# Substitutions at the interface between a nanobody and HypA

The starting design was a 119-residue nanobody modelled against a helix and a neighboring strand of the hydrogenase maturation factor HypA from Streptosporangiales. All structures and binding outcomes described here were predicted by computer, and none was measured.

Target sequence: MPMHETGLCDAIVLAVLRRAEGRRVTAVRVRVGGHAGGHEVDPAVIDQGFRVAAAGTAAQDADVDVVIEPLSVRCRDCDSHGPALDAPALVACPRCGGVDIEVTGGTDVQLEAITFEPLPTGGGVL

Starting nanobody: EVQLVESGGGLVQPGRSLTLSCAASGFTFSDYIMGWYRQAPGKQRELVAAIDDDRTKRADSVKGRFTISRDNAKNSIYLQMNSLRPEDTALYYCARLDFDSGPTLKYVWGQGTQVTVSS

Here is the predicted structure of the unmutated complex.
Amino acid sequence: MPMHETGLCDAIVLAVLRRAEGRRVTAVRVRVGGHAGGHEVDPAVIDQGFRVAAAGTAAQDADVDVVIEPLSVRCRDCDSHGPALDAPALVACPRCGGVDIEVTGGTDVQLEAITFEPLPTGGGVL
Amino acid sequence: EVQLVESGGGLVQPGRSLTLSCAASGFTFSDYIMGWYRQAPGKQRELVAAIDDDRTKRADSVKGRFTISRDNAKNSIYLQMNSLRPEDTALYYCARLDFDSGPTLKYVWGQGTQVTVSS
């Protein structure tokens, strides 16, 4: 397990609880940019990290949907743009074989959706 | 402009204590989750502790030794580091975590303050 994934889940849970404003959280969809350190991020590790971080909180029973998104890259040799669909595409351009590859996006963590049980004073959907 | 300025780092002996401070400006401080991250040479940056209003989280490696706190009146967060160990040696960064302006987690980083734990 990459060392920083549990810290990410702690930050996500804090953000989810902030938006919950005391409501119970029933579902969370998290979009995580893929590849770091030469290995794909495992959604099961994110799911487990969330469950650990959310224990004892209003988010402890939430259904967590983790979506892994490929990184976006640009080849500086031929100016091709697109998702890096596998690890080889981070090393060499699939169109021209060039090795000057720039990561241009897909490194983000996003809270795509949070679902709450409503309270009398309101409910929230991101 | 958003600014985060860390202070309080230094060279300390193992087992001793150190307090880091981060002064924030250029945004409504109480609206954001704040955190301390650290990066040792050759390693990825990792979360040490994070704080929202009254909720905190800490990395397992620092539980029982480090405490994050927040003073909204001074626009500041602090990291109390007790029982320091050589493996705590790192560049410590203050961070603002922004999930409030959209779905994407965005970071603003300070310049960092060095903590070195050595005999």
């Amino acid at each position: 397990m990459p060392m920083h994934e549990t810290g990410l889940c702690d930050a996500i849970v804090l953000a989810v609880l902030r938006r919950a404003e005391g409501r119970r959280v029933t579902a969370v969809r998290v979009r995580v940019g893929g590849h770091a350190g030469g290995h794909e991020v495992d959604p099961a590790v994110i799911d487990q990290g969330f469950r650990v971080a959310a224990a004892g909180t209003a988010a402890q029973d939430a259904d967590v949907d983790v979506v892994i998104e490929p990184l976006s890259v640009r080849c500086r040799d031929c100016d091709s743009h697109g998702p890096a669909l596998d690890a080889p595409a981070l090393v060499a351009c699939p169109r021209c074989g060039g090795v000057d590859i720039e990561v241009t996006g897909g490194t983000d963590v996003q809270l795509e959706a949070i679902t709450f049980e409503p309270l009398p004073t309101g409910g929230g959907v991101l | 402009e958003v600014q985060l300025v860390e202070s309080g780092g230094g060279l300390v002996q193992p087992g001793r204590s150190l307090t880091l401070s981060c002064a924030a400006s250029g945004f409504t401080f109480s609206d954001y989750i704040m955190g301390w991250y650290r990066q040792a040479p050759g390693k990825q940056r990792e979360l040490v502790a994070a704080i929202d209003d009254d909720r905190t989280k800490r990395a397992d490696s620092v539980k029982g030794r480090f405490t994050i706190s927040r003073d909204n009146a001074k626009n500041s967060i602090y990291l109390q580091m007790n029982s320091l160990r050589p493996e705590d040696t790192a560049l410590y960064y203050c961070a603002r975590l922004d999930f409030d302006s959209g779905p994407t987690l965005k970071y603003v980083w300070g310049q960092g303050t060095q903590v070195t734990v050595s005999s």

Residues are numbered sequentially along each chain, without an antibody numbering scheme. The binder's Ile33 in CDR1, Leu47 in the framework, and Arg55 and Lys57 in CDR2 lay along the target helix, while its Asp52 and Asp100 formed salt bridges with target Arg18. CDR3 spanned helix and strand: Phe99 rested on target Ala15, and the backbones of Pro103 and Leu105 hydrogen-bonded to those of target Leu111 and Val109. Each step made one substitution in the parent sequence, meaning the best nanobody up to that point, and was compared with it.

1. Asp52Asn changed the CDR2 aspartate that lay against target Arg18 and formed a salt bridge with it. The substitution was predicted to weaken binding and was dropped. The variant could not be placed reliably on the target. Asparagine has nearly the shape of aspartate but no charge, so the missing charge was the likely cause.

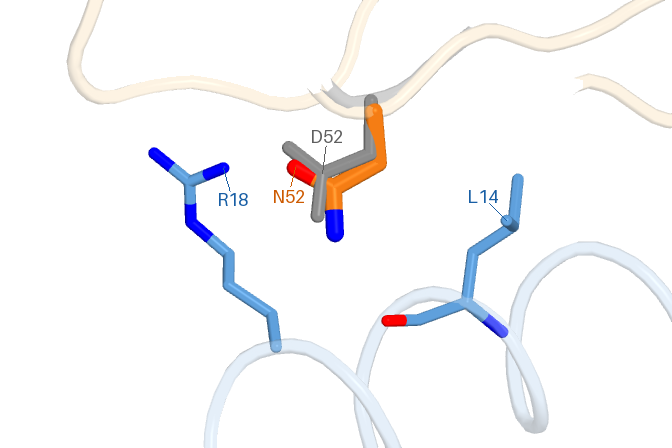
Asp52Asn overlaid on the parent's pose, with the old side chain in gray, the new one in orange, and target Leu14 and Arg18 in blue. Here and below, any dashes link polar atoms that lie close in one sampled model; the text counts only contacts that most of the models share.

2. Ser101Pro replaced a CDR3 serine that had no consistent contact with the target. Computed binding went down, and serine stayed. No dependable pose emerged, but proline restricts the backbone and may not have suited the loop as it then stood.

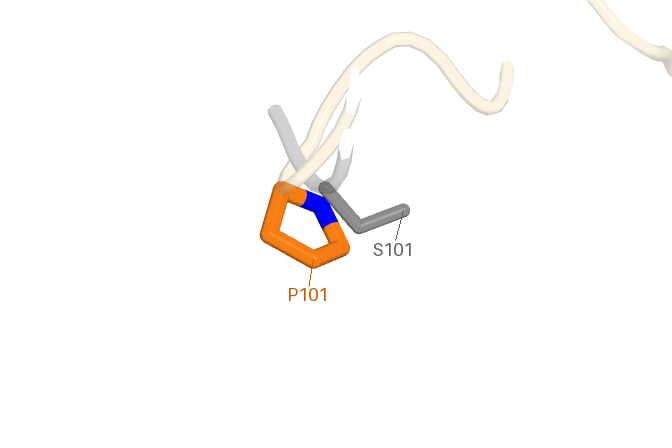
Ser101Pro in the binder, with no target residue near enough to be drawn.

3. Ile33Tyr put an aromatic ring in CDR1, where isoleucine had rested on target Leu14 and Ala15. The variant scored below the parent sequence and was set aside. Its contacts were uncertain, though tyrosine may have been too bulky to fit so close to the helix.

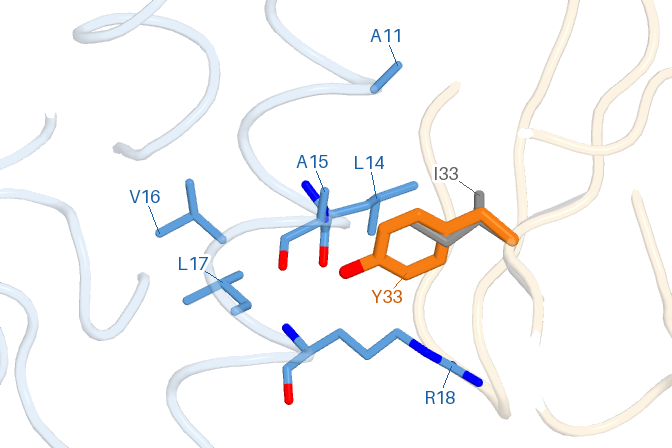
Ile33Tyr overlaid on the parent's pose, near target Ala11, Leu14, Ala15 and Arg18.

4. Lys57Tyr exchanged a CDR2 lysine that lay across target Asp10 and Leu14 and hydrogen-bonded to the backbone of target Ala53. The result was a predicted loss, so lysine remained. The model did not settle on an arrangement. A rigid ring probably could not copy the way lysine runs a flexible chain along a surface and ends in a charged hydrogen bond donor.

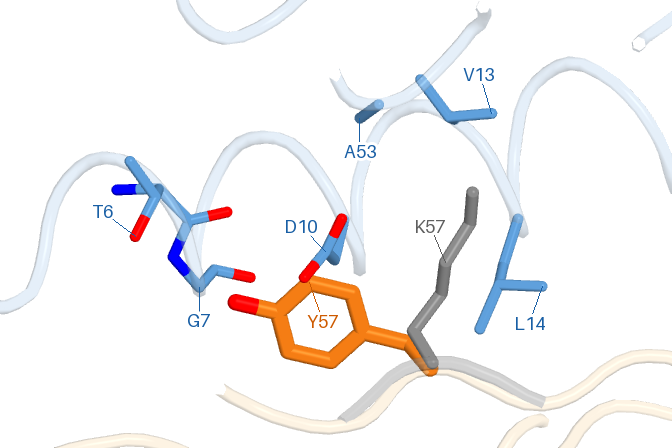
Lys57Tyr overlaid on the parent's pose, near target Asp10, Val13, Leu14 and Ala53.

5. Asp52Gln offered target Arg18 a longer, neutral amide in place of its salt bridge partner. This was computed to be unfavorable and was not kept. There was no trustworthy pose to inspect, but as with asparagine, the ability to hydrogen-bond seemed a poor substitute for charge.

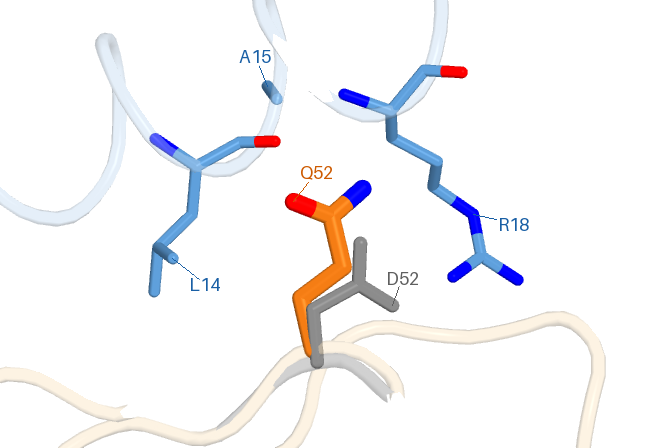
Asp52Gln overlaid on the parent's pose, near target Leu14, Ala15 and Arg18.

6. Lys57Leu placed a purely hydrophobic side chain where lysine had reached target Asp10, Leu14 and Ala53. Computed binding fell, and the parent sequence stood. The variant's placement was unclear. Leucine might suit target Leu14, but its side chain can neither hydrogen-bond nor complement an acid, which suggested that lysine's amino group mattered.

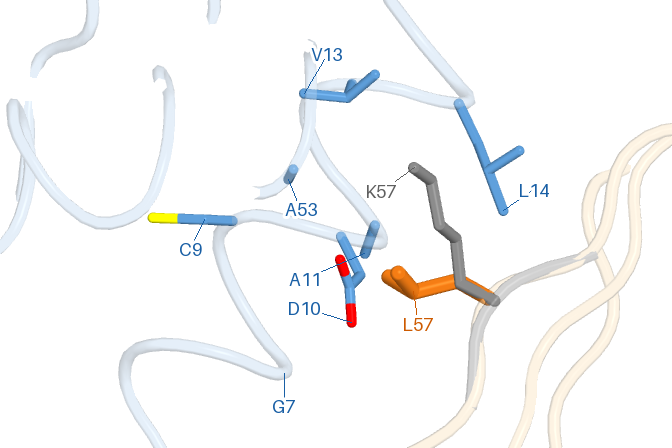
Lys57Leu overlaid on the parent's pose, near target Asp10, Leu14 and Ala53.

7. Asp52Leu swapped the acid facing target Arg18 for a similarly branched, nonpolar residue. It scored below the parent sequence and was discarded. No reliable complex was predicted. Leucine would presumably have left the arginine's charge beside a greasy surface.

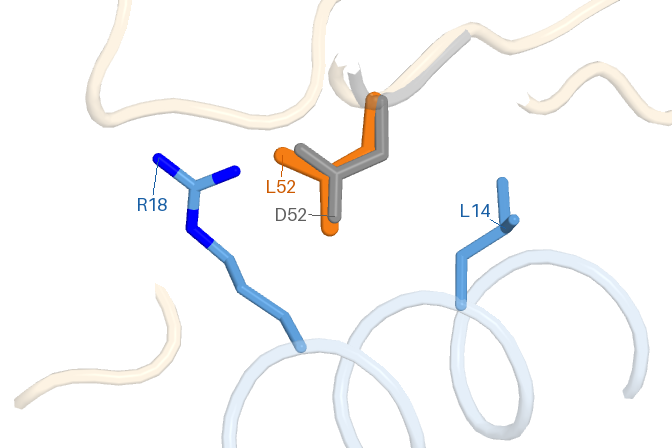
Asp52Leu overlaid on the parent's pose, beside target Leu14 and Arg18.

8. Thr104His altered a CDR3 threonine that sat against target Asp108 and Gln110. It was predicted to strengthen binding, and the variant became the parent sequence. Histidine kept both contacts and added a hydrogen bond to Asp108, plausibly because its ring reached farther. Elsewhere, binder Tyr37 met target Met3 and binder Lys57 met target Val13. The binder's Asp100 moved its salt bridge from target Arg18 to Arg19, which lost its hydrogen bond to binder Gly102, so the benefit may have come partly from a wider adjustment.

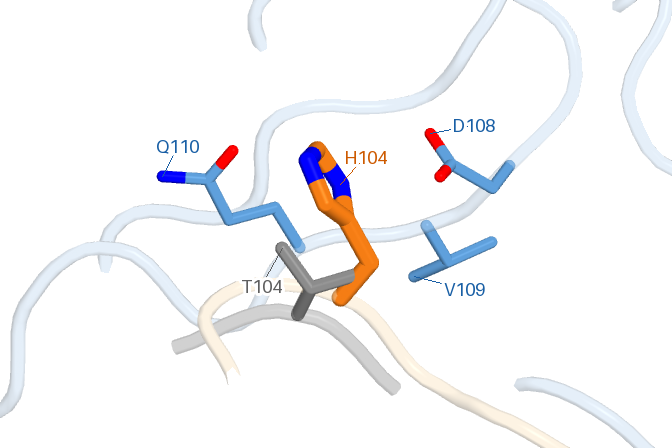
Thr104His beside target Asp108, Val109 and Gln110.

9. Ser101Pro was made with His104 in place, where the serine still had no regular partner on the target. The outcome was a large predicted loss, and the substitution was rejected. The model gave no dependable pose. With Pro103 two residues away, a second proline may have constrained the binder's loop too much.

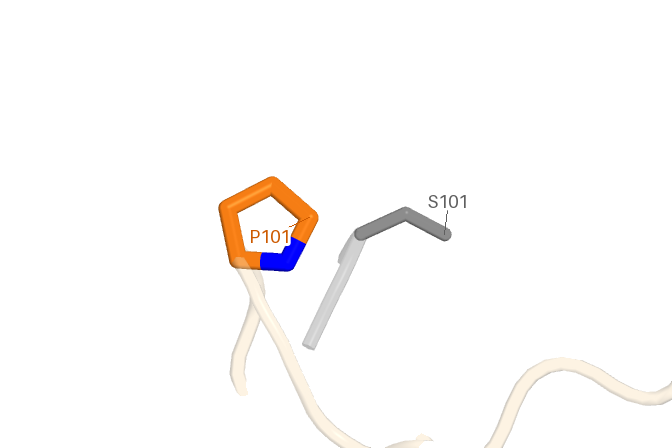
Ser101Pro in the His104 binder, with no target residue within drawing range.

10. Lys57Tyr removed a lysine that now touched target Val13 as well as Asp10, Leu14 and the Ala53 backbone. Computed binding went down sharply, so lysine was retained. The new contacts could not be established, but the result again pointed to a need for a slender, positively charged side chain.

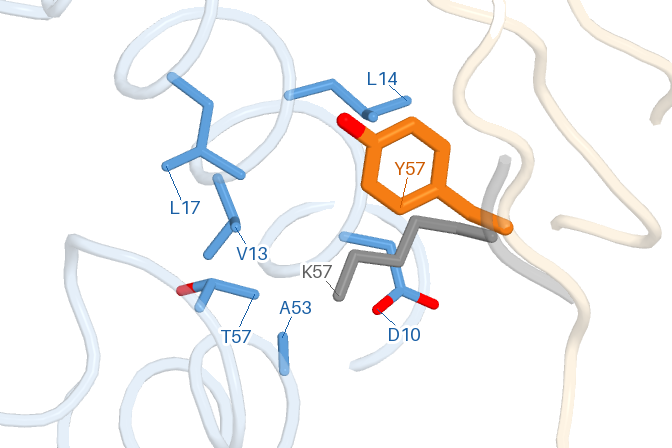
Lys57Tyr overlaid on the parent's pose, near target Asp10, Val13, Leu14, Leu17 and Ala53.

11. Phe99Asn put a small polar residue in CDR3, where phenylalanine by then covered target Ala11, Ile12, Ala15 and Leu111 and made a backbone hydrogen bond to target Arg19. Predicted binding was about level, and the parent sequence was kept. Asparagine only grazed target Arg18, and binder Ile33, Leu47 and Lys57 each lost some packing on the helix. However, binder Gln44 met target His4, and salt bridges formed from binder Lys57 to target Asp10 and from binder Asp98 to target Arg19. These may have offset the lost hydrophobic contact.

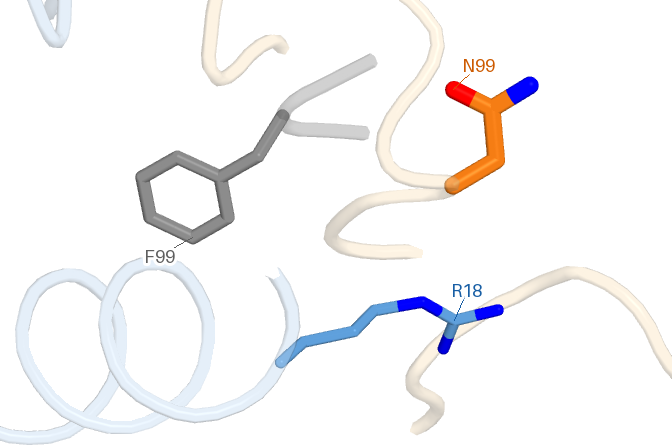
Phe99Asn near target Arg18, with the parent binder overlaid on the variant's pose.

12. Tyr107Asp replaced a CDR3 tyrosine that leaned on target Met3. The change was computed to be unfavorable and went no further. Its geometry remained uncertain, although a short, charged side chain would be expected to make a poorer partner for methionine than an aromatic ring.

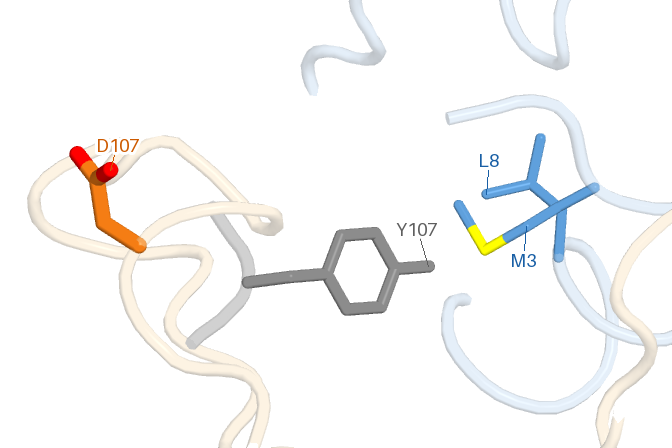
Tyr107Asp overlaid on the parent's pose, near target Met3 and Leu8.

13. Pro103Gln changed a CDR3 proline that, in this parent sequence, only brushed target Val109, Gln110 and Leu111. Computed binding went up, and Gln103 was carried forward with His104. Glutamine touched the same residues just as lightly. Binder Arg55 regained contact with target Leu14, while binder Lys57 and Phe99 lost target Val13 and Ala11, respectively. These contacts did not explain the result, though removing proline may have let the loop relax.

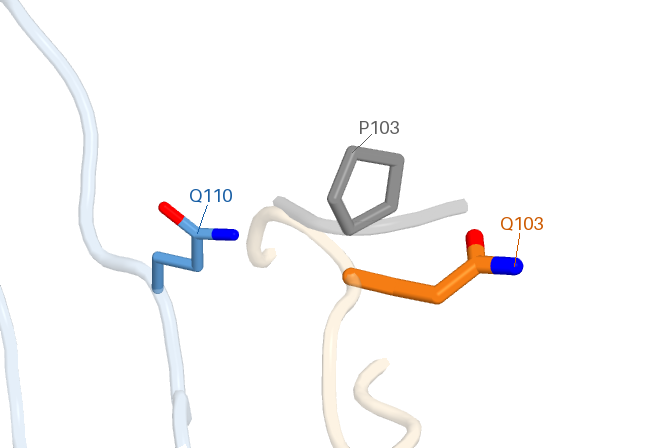
Pro103Gln beside target Gln110.

14. Asp52Pro introduced proline at the CDR2 position paired with target Arg18. The variant scored far below the parent sequence and was dropped. It had no convincing pose. Like the other replacements here, proline removed the negative charge, and it may also have distorted the backbone.

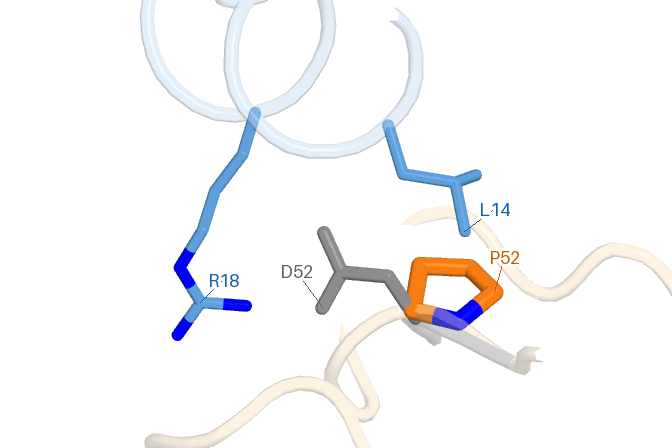
Asp52Pro overlaid on the parent's pose, beside target Leu14 and Arg18.

15. Ser101Pro was made in the loop carrying Gln103 and His104, where serine again lacked a steady target contact. It gave a predicted gain and joined the parent sequence. Proline settled against target Arg19 and Ile114. Binder Phe99 and Leu105 picked up target Ala11 and Ile12, respectively, and binder Gln44 hydrogen-bonded to the backbone of target Gly37. In exchange, binder Leu97, Phe99 and His104 lost their respective contacts with target Ala11, Leu111 and Gln110. Only Pro103Gln distinguished this variant from that of step 9, suggesting that the loop could use a proline at 101 once the one at 103 was gone.

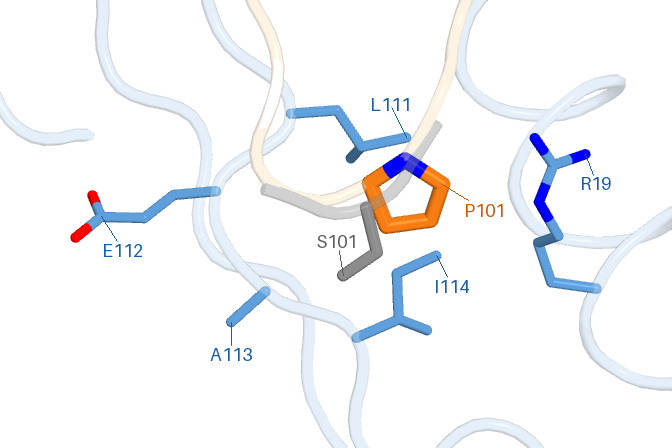
Ser101Pro near target Arg19, Leu111, Glu112 and Ile114.

16. Arg55Ser shortened a CDR2 side chain that stretched over target Leu14 and Leu17. It was predicted to weaken binding greatly, and arginine stayed. The variant could not be positioned with confidence. Arginine's long carbon chain had probably served as a hydrophobic cover for the leucines, which serine was too short to provide.

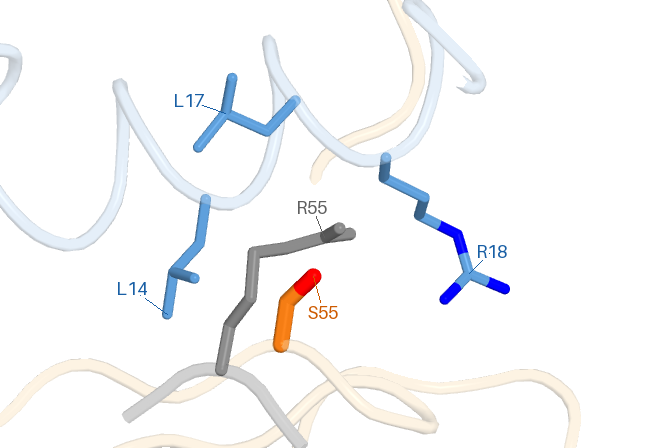
Arg55Ser near target Leu14, Leu17 and Arg18.

17. Leu105Asp put an acid in CDR3, where leucine nestled among target Ile12, Val109 and Leu111 and paired with the Val109 backbone. This was computed to be strongly unfavorable and was rejected. No reliable structure resulted. Burying a charge in that nonpolar patch would likely be costly and could also disturb the backbone pairing.

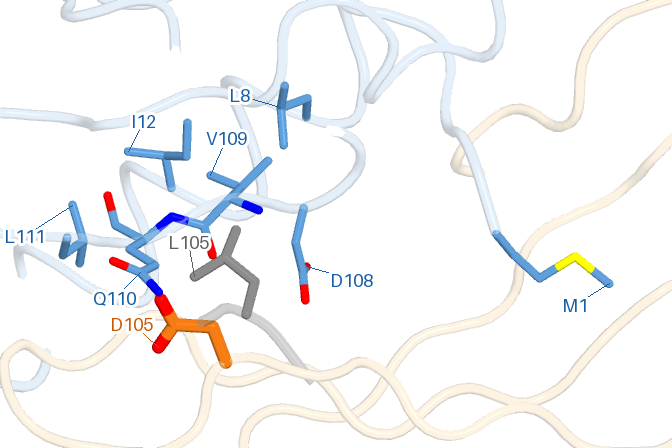
Leu105Asp near target Leu8, Ile12, Val109 and Leu111.

18. Phe99Pro replaced the residue whose ring lay on target Ala11, Ile12 and Ala15 and whose backbone bonded to target Arg19. Computed binding dropped steeply, so phenylalanine was kept. The new contacts were unresolved. Because asparagine had been tolerated here in an earlier parent sequence, proline's backbone restriction was a likelier cause than loss of the ring alone.

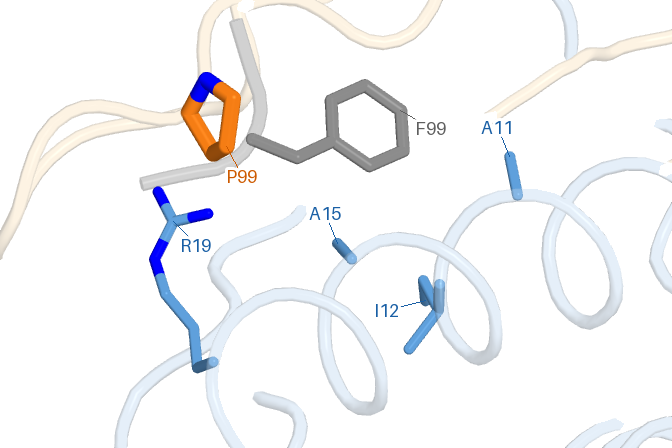
Phe99Pro overlaid on the parent's pose, near target Ala11, Ile12, Ala15 and Arg19.

The best design overall was Ser101Pro/Pro103Gln/Thr104His, from step 15. Its computed binding was far above that of the starting design, and its interface was predicted with moderate confidence.

Final nanobody: EVQLVESGGGLVQPGRSLTLSCAASGFTFSDYIMGWYRQAPGKQRELVAAIDDDRTKRADSVKGRFTISRDNAKNSIYLQMNSLRPEDTALYYCARLDFDPGQHLKYVWGQGTQVTVSS

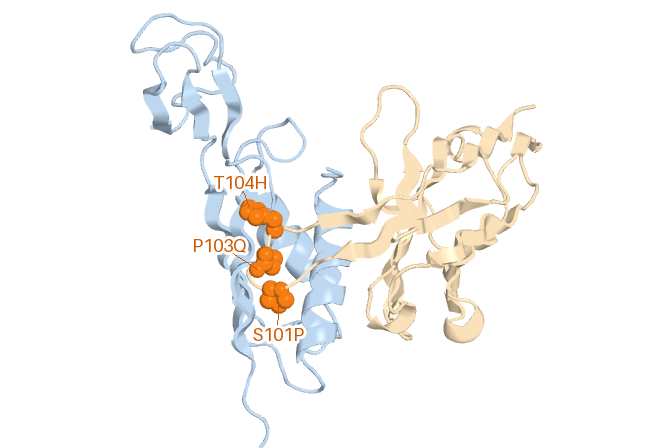
The final complex, with the target in pale blue, the binder in pale orange, and the Ser101Pro/Pro103Gln/Thr104His side chains as orange spheres.

Along the target helix, the predictions favored a binder with aspartate at 52 to pair with target Arg18, a long side chain such as arginine at 55 to cover target Leu14 and Leu17, and lysine at 57 to reach target Asp10 and the Ala53 backbone. Isoleucine was preferred to the larger tyrosine at binder position 33.

In CDR3, they favored hydrophobic leucine at 105 between target Ile12 and the strand, histidine at 104 beside target Asp108, and tyrosine at 107 against the target's N-terminus. Proline at 101, facing target Arg19 and Ile114, was favored only after glutamine had replaced proline at 103. Position 99 supplied hydrophobic contact through phenylalanine but also tolerated asparagine. The choices the predictions argued against were uncharged residues at binder positions 52 and 57, a short side chain at 55, aspartate at 105 or 107, proline at 99, and prolines at both 101 and 103.